Engineer: A methionine on a helix sits amid the greasy patch where this nanobody meets its target, an SCP2 sterol-binding domain-containing protein from Deinococci.

The target sequence is MTAKELLLRMPEALDATAAGATSAVVQYEISEPVHHVLAGGELQALEGRASEPDLTVTIADTDLVELFHGRLNPMTAFMSGRLKVGGDIALAQRLVGFFDQEAMTSWAPEAEAAEASA

The starting nanobody is EVQLVESGGGLVQTGDSLRLSCAASGSDFSFFSLAWFRQAPGKQRELVARVDSGGSTEYADFAKVRFTISRDTAKQTVYLQMSSLRPEDTAVYYCAVEFLFFYYWGQGTQVTVSS

In silico complex, binder last:
């Protein structure tokens, strides 16, 4: 799957109970921008840019795919500037708990990951 | 490359206490949420506790009374203090960094609680 396809599919993995009443707009600056709108236990994934994002994530498409595969260390990517995060950093730390990690891992199986890295 | 190294596991008896430690080599934890997970044989990995960069904590229901997570920013280390251990706490305990939608995992440390 491409970086854009992964981001657009993420609503399928939302844990509405964990997300609770959190409201957030997350902008992803990849080759074709995408944004997430979280509100009321629902997530919309939309193409293009949001007007007032709470959080902006800047990363190359291939690096985002590698993060999903677990082949790129997010700490290393952040410290080296490959992953840039601007805005509400506290939100960035909470987002991981809102998603079913097993579901998202199933989207990038090892065979699909090998094709993506080619 | 950043590595997470867990330590402090071992064989203990019911009622004992243990403190697990997780240290990062080559990185600054200041901007990340840190968590402990555990995986018992034949079960899925489950959250034990997490602590964000501001010191706010979250615990699984089974851990709220008996376990305490803390972080030491000067040592770049996260701890899990476990008290009143029971045989059902037997598992491999994993340290994790949490950022955006991603986990980065340590290798794990075995905790075994005998009756």
């Amino acid at each position: 799957m491409t970086a854009k396809e992964l981001l657009l599919r993420m609503p399928e993995a939302l844990d509405a109970t964990a997300a609770g009443a959190t409201s957030a707009v997350v902008q992803y600056e990849i080759s074709e921008p995408v944004h997430h709108v979280l509100a009321g236990g629902e997530l919309q994934a939309l193409e293009g840019r949001a007007s007032e994002p709470d959080l902006t994530v800047t990363i190359a498409d291939t690096d985002l795919v590698e993060l999903f595969h677990g082949r790129l260390n997010p700490m290393t990517a952040f410290m080296s500037g490959r992953l840039k995060v601007g805005g509400d950093i506290a939100l960035a730390q909470r987002l991981v708990g809102f998603f079913d990690q097993e579901a998202m891992t199933s989207w990038a199986p090892e065979a699909e990951a090998a094709e993506a890295s080619a | 490359e950043v590595q997470l190294v867990e330590s402090g596991g071992g064989l203990v008896q019911t009622g004992d206490s243990l403190r697990l430690s997780c240290a990062a080599s080559g990185s600054d934890f200041s901007f990340f949420s840190l968590a402990w997970f555990r995986q018992a044989p034949g079960k899925q990995r489950e959250l034990v506790a997490r602590v964000d960069s501001g010191g706010s904590t979250e615990y699984a229901d089974f851990a709220k009374v008996r376990f305490t997570i803390s972080r030491d920013t000067a040592k770049q280390t996260v701890y899990l203090q476990m008290s009143s251990l029971r045989p059902e706490d037997t598992a491999v305990y994993y340290c994790a960094v949490e950022f955006l939608f991603f986990y980065y995992w340590g290798q794990g440390t075995q905790v075994t609680v005998s009756s």

How do they fit together?

Analyst: All structures here, and every verdict on whether binding rises, falls or holds, are computed rather than measured. Numbering runs sequentially along each chain, without an antibody scheme. That methionine is the target's Met75, touched by the binder's Val2, Phe32 and Val97. The binder's CDR3 loop lays Phe99 through Tyr104 across a largely hydrophobic surface, while CDR1 meets the target's Phe78 and Gln93. Each step changes the parent sequence, the best nanobody so far.

Engineer: If F31Q were made, would binding suffer?

Analyst: Yes, predicted binding suffers, so the parent sequence stays. In CDR1, Phe31 rests against the target's Phe78 and hydrogen-bonds through its backbone to Gln93. With glutamine, no reliable pose emerges. Ring-to-ring contact may matter in this particular arrangement of the loop.

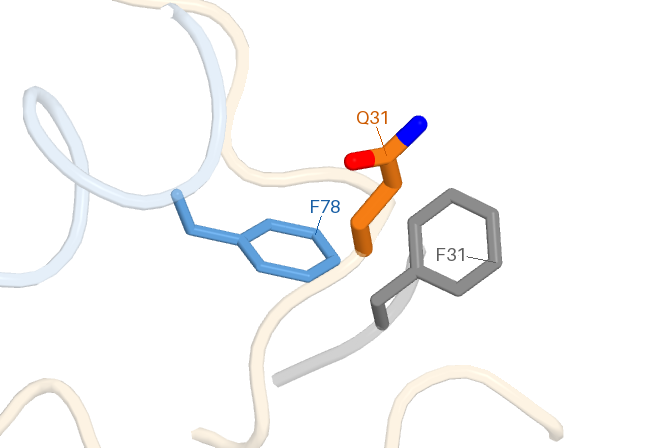
F31Q beside the target's Phe78, with the old side chain gray, the new one orange and target residues blue. Each close-up shows one of several predicted models, with close polar atoms joined by dashes; the text counts only contacts that most of the models share.

Engineer: Does F29E weaken the interaction?

Analyst: No, it is predicted to tighten, and the change is kept. Phe29 in CDR1 only grazes the target's Met75, whereas Glu29 lies against Phe78. The binder shifts, bringing its Phe31 to the target's Val85 and its Phe32 to Pro74. The gain may come from that repositioning more than from the charge.

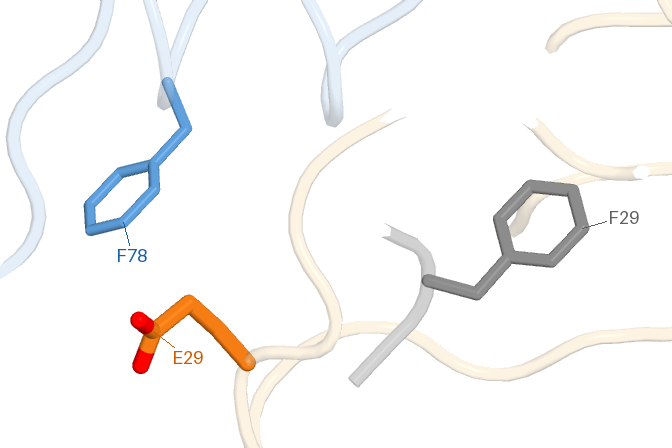
F29E near the target's Phe78, with the old binder laid onto the new pose.

Engineer: Evaluate F101G with F102Y: better binder, worse binder, or equivalent?

Analyst: A far worse binder by prediction, so both are dropped. Phe101 contacts the target's Met10, His36, Leu95 and Phe99, and Phe102 its Leu64, Leu67 and Phe68. The variant has no dependable placement. Glycine removes a hydrophobic anchor and tyrosine brings a hydroxyl to an oily patch; either could be responsible.

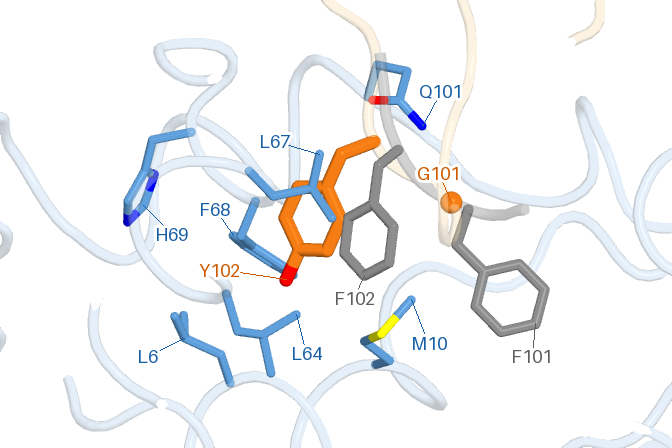
F101G and F102Y laid onto the earlier pose, near target residues including Met10, Leu64, Leu67 and Phe68.

Engineer: Would you expect F99Y with F102W to destabilise the complex?

Analyst: Yes, it is likely much destabilised, and neither is kept. Tyr99 retains the target's Pro74, Leu83 and Val85, and Trp102 adds Leu83 to its predecessor's partners, though the binder's Ser30 loses a backbone hydrogen bond to Gln93. These contacts hardly explain so large a drop; a buried hydroxyl or crowding might.

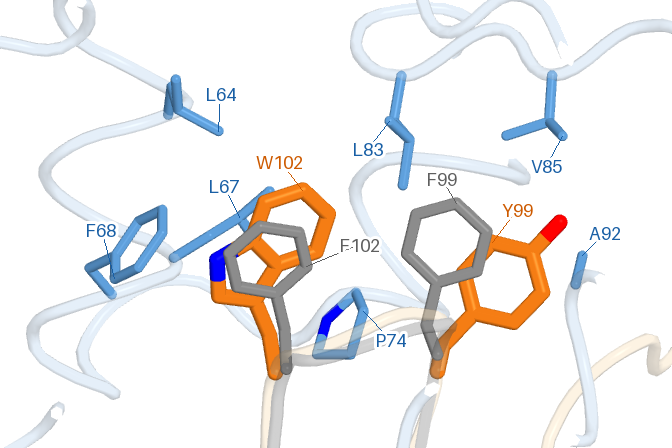
F99Y and F102W among target residues including Leu67, Phe68, Pro74, Leu83 and Val85.

Engineer: Does D28M with F102S make this a weaker binder?

Analyst: No, a stronger one in the prediction, and both carry forward. Position 28 in CDR1 has no lasting target contact before or after. Ser102 trades the ring's hydrophobic contacts for a hydrogen bond to the backbone of the target's Leu67, and the binder's Phe99 gains Ala92. A small residue may let CDR3 settle, but the credit cannot be divided.

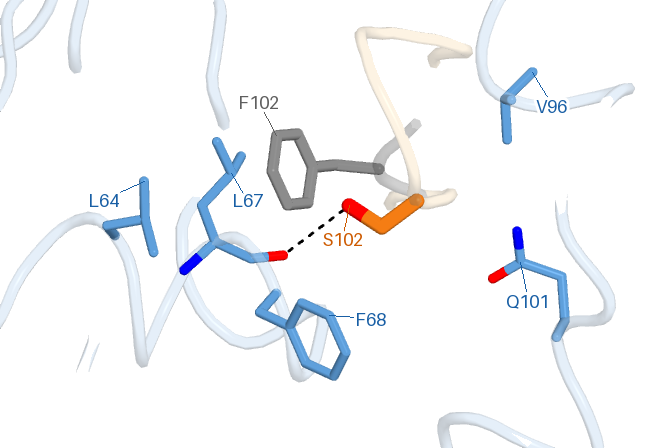
F102S near the target's Leu64, Leu67 and Phe68.

Engineer: Could S102P with Y104G cost the binder some grip?

Analyst: Yes, the predicted grip loosens greatly, and both are discarded. Ser102 donates that hydrogen bond, and Tyr104 covers the target's Gly70, Leu72, Asn73 and Pro74. The variant finds no convincing pose. Proline cannot donate a hydrogen bond and glycine has no side chain to offer, so both are suspects.

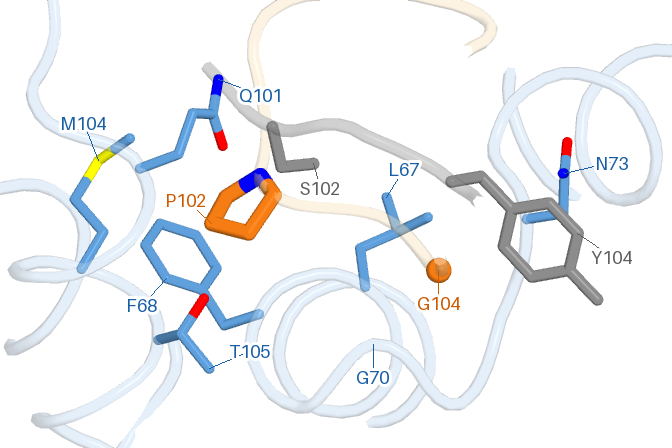
S102P and Y104G near target residues including Leu67, Gly70 and Asn73.

Engineer: If G26L and Y103T were made, would binding suffer?

Analyst: Yes, predicted binding suffers badly, so the parent sequence stands. In CDR1, Leu26 firms up a faint contact with the target's Met79. But Tyr103 lies against the target's Val96 and Gln101, which Thr103 only skims. Threonine may be too short, though this pair does not isolate it.

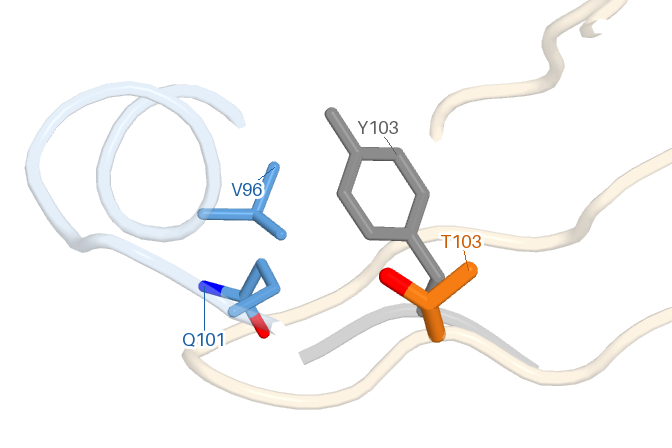
Y103T beside the target's Val96 and Gln101.

Engineer: Does E98N with L100D weaken the interaction?

Analyst: Yes, severely in the prediction, and neither survives. Glu98 leans on the target's Val96. Leu100 reaches Val57 on a target strand and makes backbone-to-backbone hydrogen bonds with Ala92 and Val96. No trustworthy pose remains. Burying aspartate's charge in that nonpolar site is a plausible cause, although Asn98 may contribute.

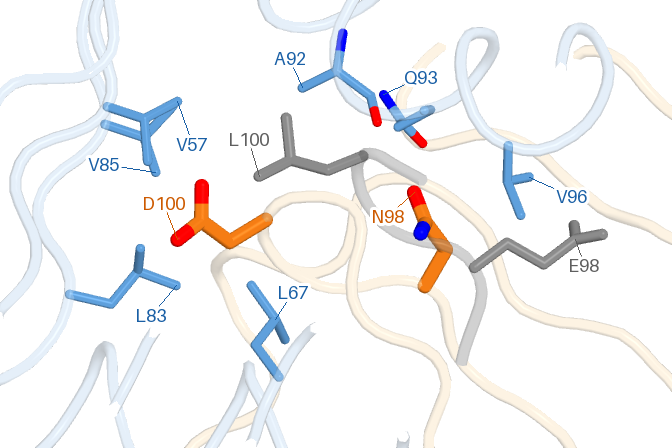
L100D and E98N laid onto the earlier pose, near target residues including Val57, Ala92 and Val96.

Engineer: Is Y104H better, worse, or equivalent?

Analyst: It is predicted to be far worse and is set aside. His104 hydrogen-bonds to the target's Asn73 and touches Met75, but gives up tyrosine's contacts with Gly70, Leu72 and Pro74. The binder's Phe99 also loses Pro74. Apparently a new hydrogen bond cannot repay the larger ring's coverage.

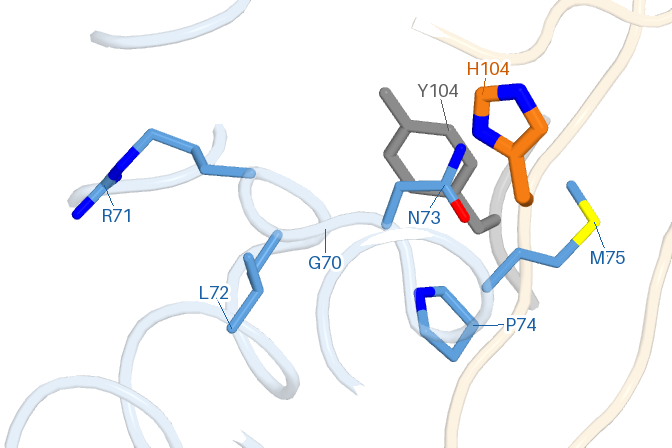
Y104H beside the target's stretch from Gly70 to Met75.

Engineer: Would you expect Y103D to destabilise the complex?

Analyst: Yes, a large destabilisation is expected, so tyrosine stays. Asp103 loses the target's Val96 and only brushes Gly70 and Gln101, while the binder's Leu100 slips off Val57. This lone change suggests that a short, charged side chain cannot replace the ring.

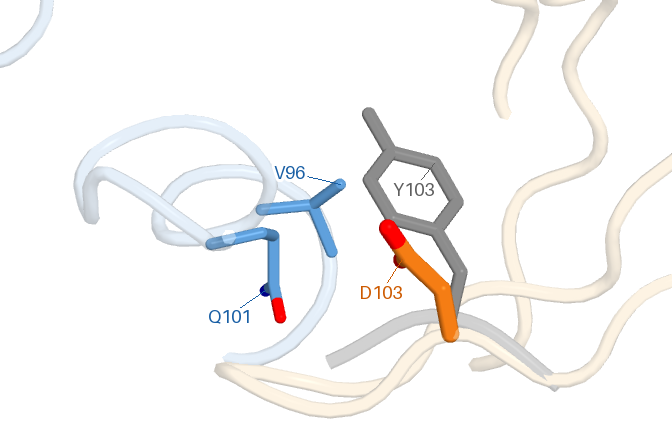
Y103D near the target's Val96 and Gln101.

Engineer: Does Y103L with Y104F make it a weaker binder?

Analyst: Yes, much weaker as modelled, and both are dropped. Leu103 still meets the target's Val96 and Gln101. Phe104 keeps Leu72 and Asn73 and gains Arg71, but leaves Gly70 and Pro74. Both tyrosine hydroxyls are gone, and hydrophobicity alone seems insufficient for at least one position.

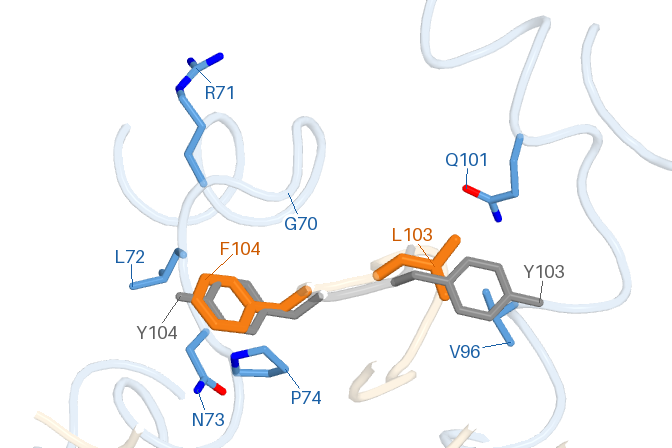
Y103L and Y104F near the target's Gly70 to Pro74, Val96 and Gln101.

Engineer: Could G26A with F31Q cost some grip?

Analyst: No, the predicted grip tightens, and this becomes the parent sequence. Ala26 loses glycine's faint touch on the target's Met75 and Met79. Gln31 only skims Phe78 and Ile89, where phenylalanine contacted both and Val85. However, the binder shifts: its Phe32 gains the target's Ile89 and Gln93, and its Glu98 backbone hydrogen-bonds to Gln93. F31Q alone hurt the starting design, so its effect seems to depend on the surrounding sequence.

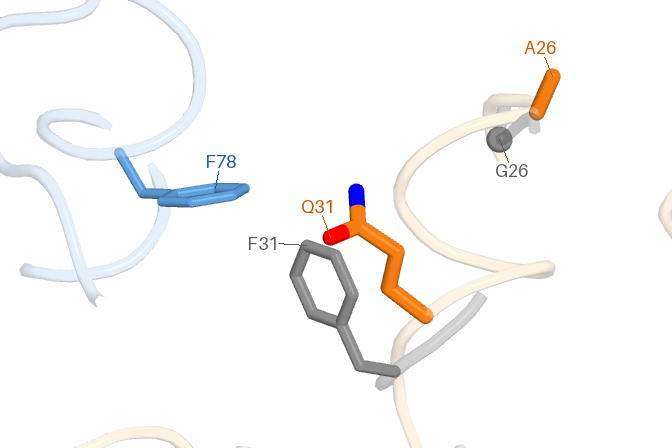
F31Q and G26A with the target's Phe78, the old binder laid onto the new pose.

Engineer: If F32P and Y104L were made, would binding suffer?

Analyst: Yes, heavily by prediction, so neither is adopted. Phe32 now spans the target's Met75, Phe78, Ile89 and Gln93, while Tyr104 rests on Met75 and Met79. The variant cannot be placed with confidence. Both rings around Met75 disappear together, and proline may also distort CDR1.

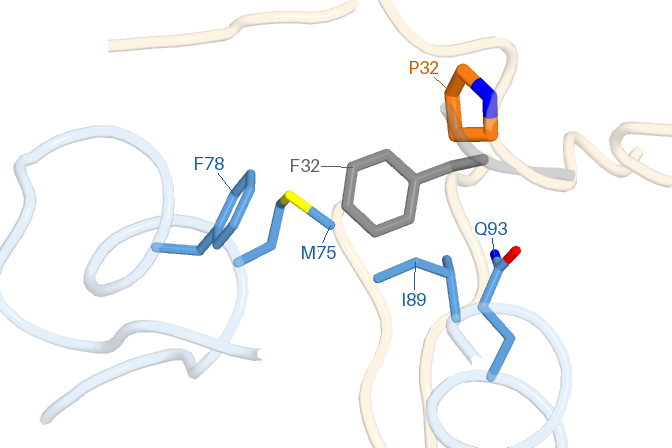
F32P laid onto the earlier pose, near the target's Met75, Phe78, Ile89 and Gln93.

Engineer: Does S33V with L100F weaken the interaction?

Analyst: Yes, it is predicted to weaken, and both are left behind. Val33 keeps the backbone hydrogen bond to the target's Gln93 and adds nonpolar contact there. Phe100 retains leucine's partners and also reaches the target's Leu55, Val85 and Leu95. Yet the binder's Phe99 loses Val85, and its Phe101 loses the target's Tyr28. The bigger ring may displace its neighbours, though valine could share the blame.

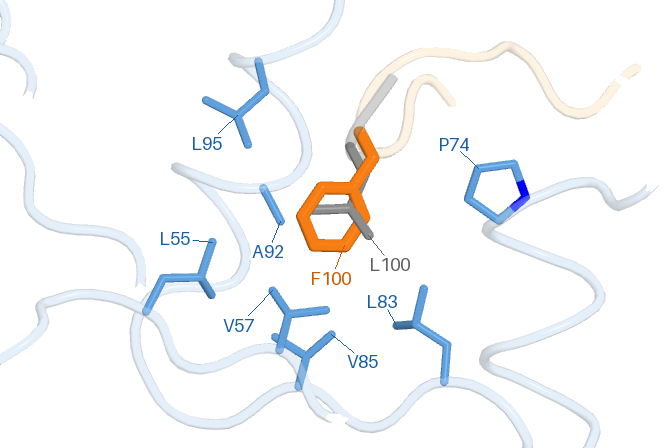
L100F among target residues including Leu55, Val57, Val85 and Leu95.

Engineer: How does F101Y with Y104L rate: better, worse, or equivalent?

Analyst: Far worse in the prediction, so the parent sequence is unchanged. Phe101 contacts the target's Met10 and Tyr28, but in a shifted pose Tyr101 lies by Val96 and Gly97 instead. Leu104 loses the target's Met79 and scarcely reaches Met75. The hydroxyl at 101 may be unwelcome in that hydrophobic site, but the lost ring at 104 confounds the comparison.

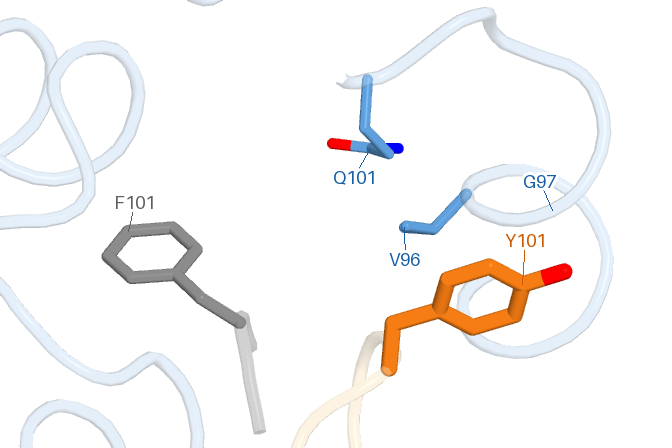
F101Y near the target's Val96, Gly97 and Gln101, with the old binder laid onto the new pose.

Engineer: Would you expect Y103K to destabilise the complex?

Analyst: Yes, it is likely greatly destabilised, and the change is rejected. Lys103 keeps the target's Val96 and adds Gln101, but loses the backbone hydrogen bond to Asn73. The pose moves, pulling the binder's Phe32 off the target's Ile89 and Gln93. Reach alone seems insufficient; the rigid ring may help position the binder.

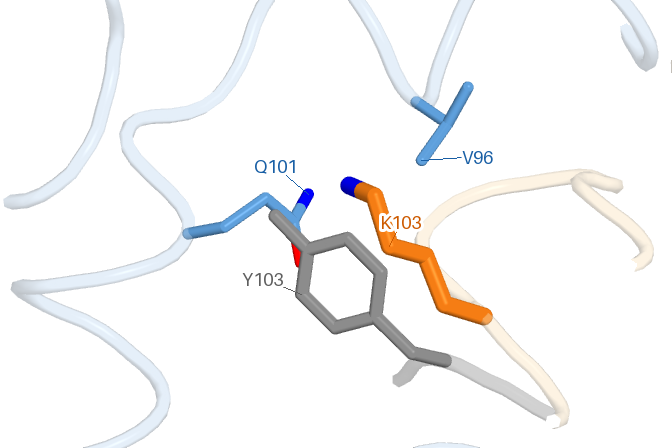
Y103K near the target's Val96 and Gln101, with the old binder laid onto the new pose.

Engineer: Does F101M with S102M make a weaker binder?

Analyst: Yes, far weaker by prediction, and neither carries forward. Phe101 sits against the target's Met10 and Tyr28, and Ser102 now against Pro74. With the methionines, no credible pose appears. A flexible chain may fill the ring's space poorly, or position 102 may be crowded.

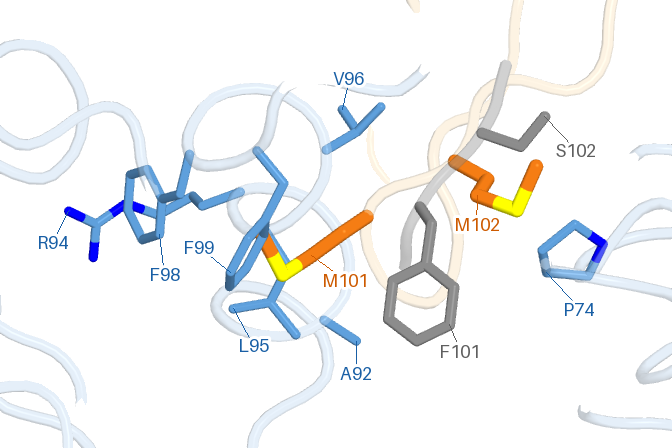
F101M and S102M laid onto the earlier pose, near target residues including Pro74, Leu95 and Val96.

Engineer: Could E29F with S53T loosen the grip?

Analyst: No, it is predicted to tighten, and both join the parent sequence. Neither position 29 in CDR1 nor 53 in CDR2 holds a steady target contact before or after, so contacts do not explain the gain. Phenylalanine's return suggests that glutamate's earlier benefit depended on context.

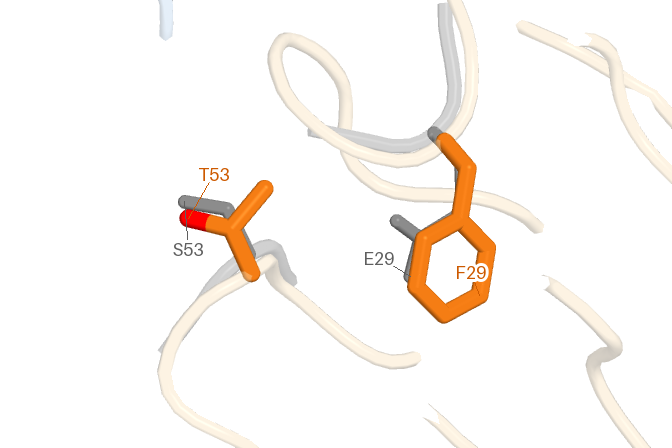
E29F and S53T, with no target residue close enough to be drawn.

Engineer: If F101S and S102F were made, would binding suffer?

Analyst: Yes, predicted binding suffers greatly, and both are dropped. Phe101 nestles against the target's Met10, Tyr28 and Met104, with Ser102 beside Pro74. Swapping them leaves no reliable pose, which suggests that the ring's exact position matters more than the loop's composition.

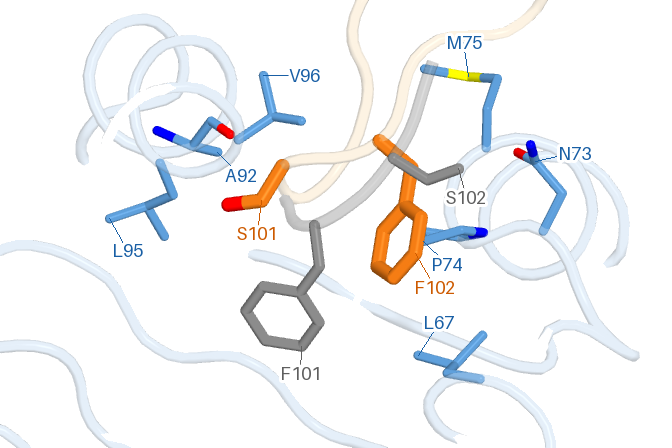
F101S and S102F laid onto the earlier pose, near target residues including Leu67, Pro74 and Leu95.

Engineer: Which design comes out best overall?

Analyst: The one carrying G26A, D28M, F31Q, S53T and F102S, with position 29 back at phenylalanine. It is predicted to bind far better than the start, with a confidently modelled interface.

Its sequence is EVQLVESGGGLVQTGDSLRLSCAASASMFSQFSLAWFRQAPGKQRELVARVDTGGSTEYADFAKVRFTISRDTAKQTVYLQMSSLRPEDTAVYYCAVEFLFSYYWGQGTQVTVSS

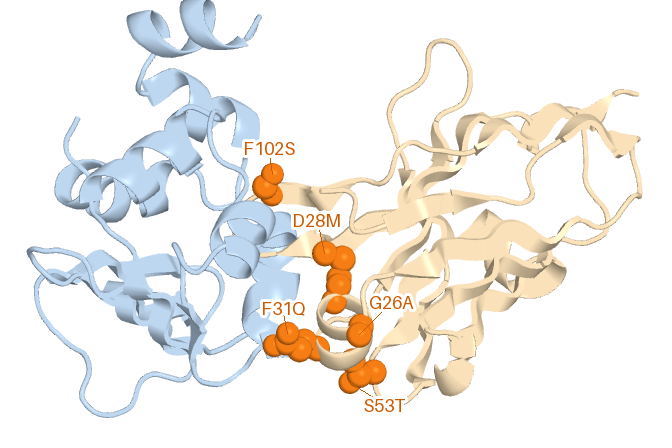
The whole final complex, with the target pale blue, the binder pale orange and side chains that differ from the start as orange spheres.

Engineer: So what does this target want from a binder?

Analyst: The predictions favor a hydrophobic CDR3 core: Phe99 against the target's Pro74, Phe78, Leu83 and Val85, Leu100 reaching Val57 while bonding backbone to backbone with Ala92 and Val96, and Phe101 against the target's Met10, Tyr28 and Met104. They favor a small serine at 102, then tyrosines at 103, by the target's Asn73 and Val96, and at 104, over Met75 and Met79. In CDR1, Met28 ends up covering those same methionines, Phe32 bridges the target's Met75, Phe78 and Ile89, and the Ser33 backbone bonds to Gln93. Binder positions 29 and 31 depend on context.

The predictions disfavor replacing either tyrosine, the best-supported warning because single changes show it. Paired changes also argue against losing the ring at 32, adding a hydroxyl at 99, putting charge or extra bulk at 100, replacing Phe101, or enlarging Ser102. Extra contacts at one residue are a poor guide when its neighbours lose theirs.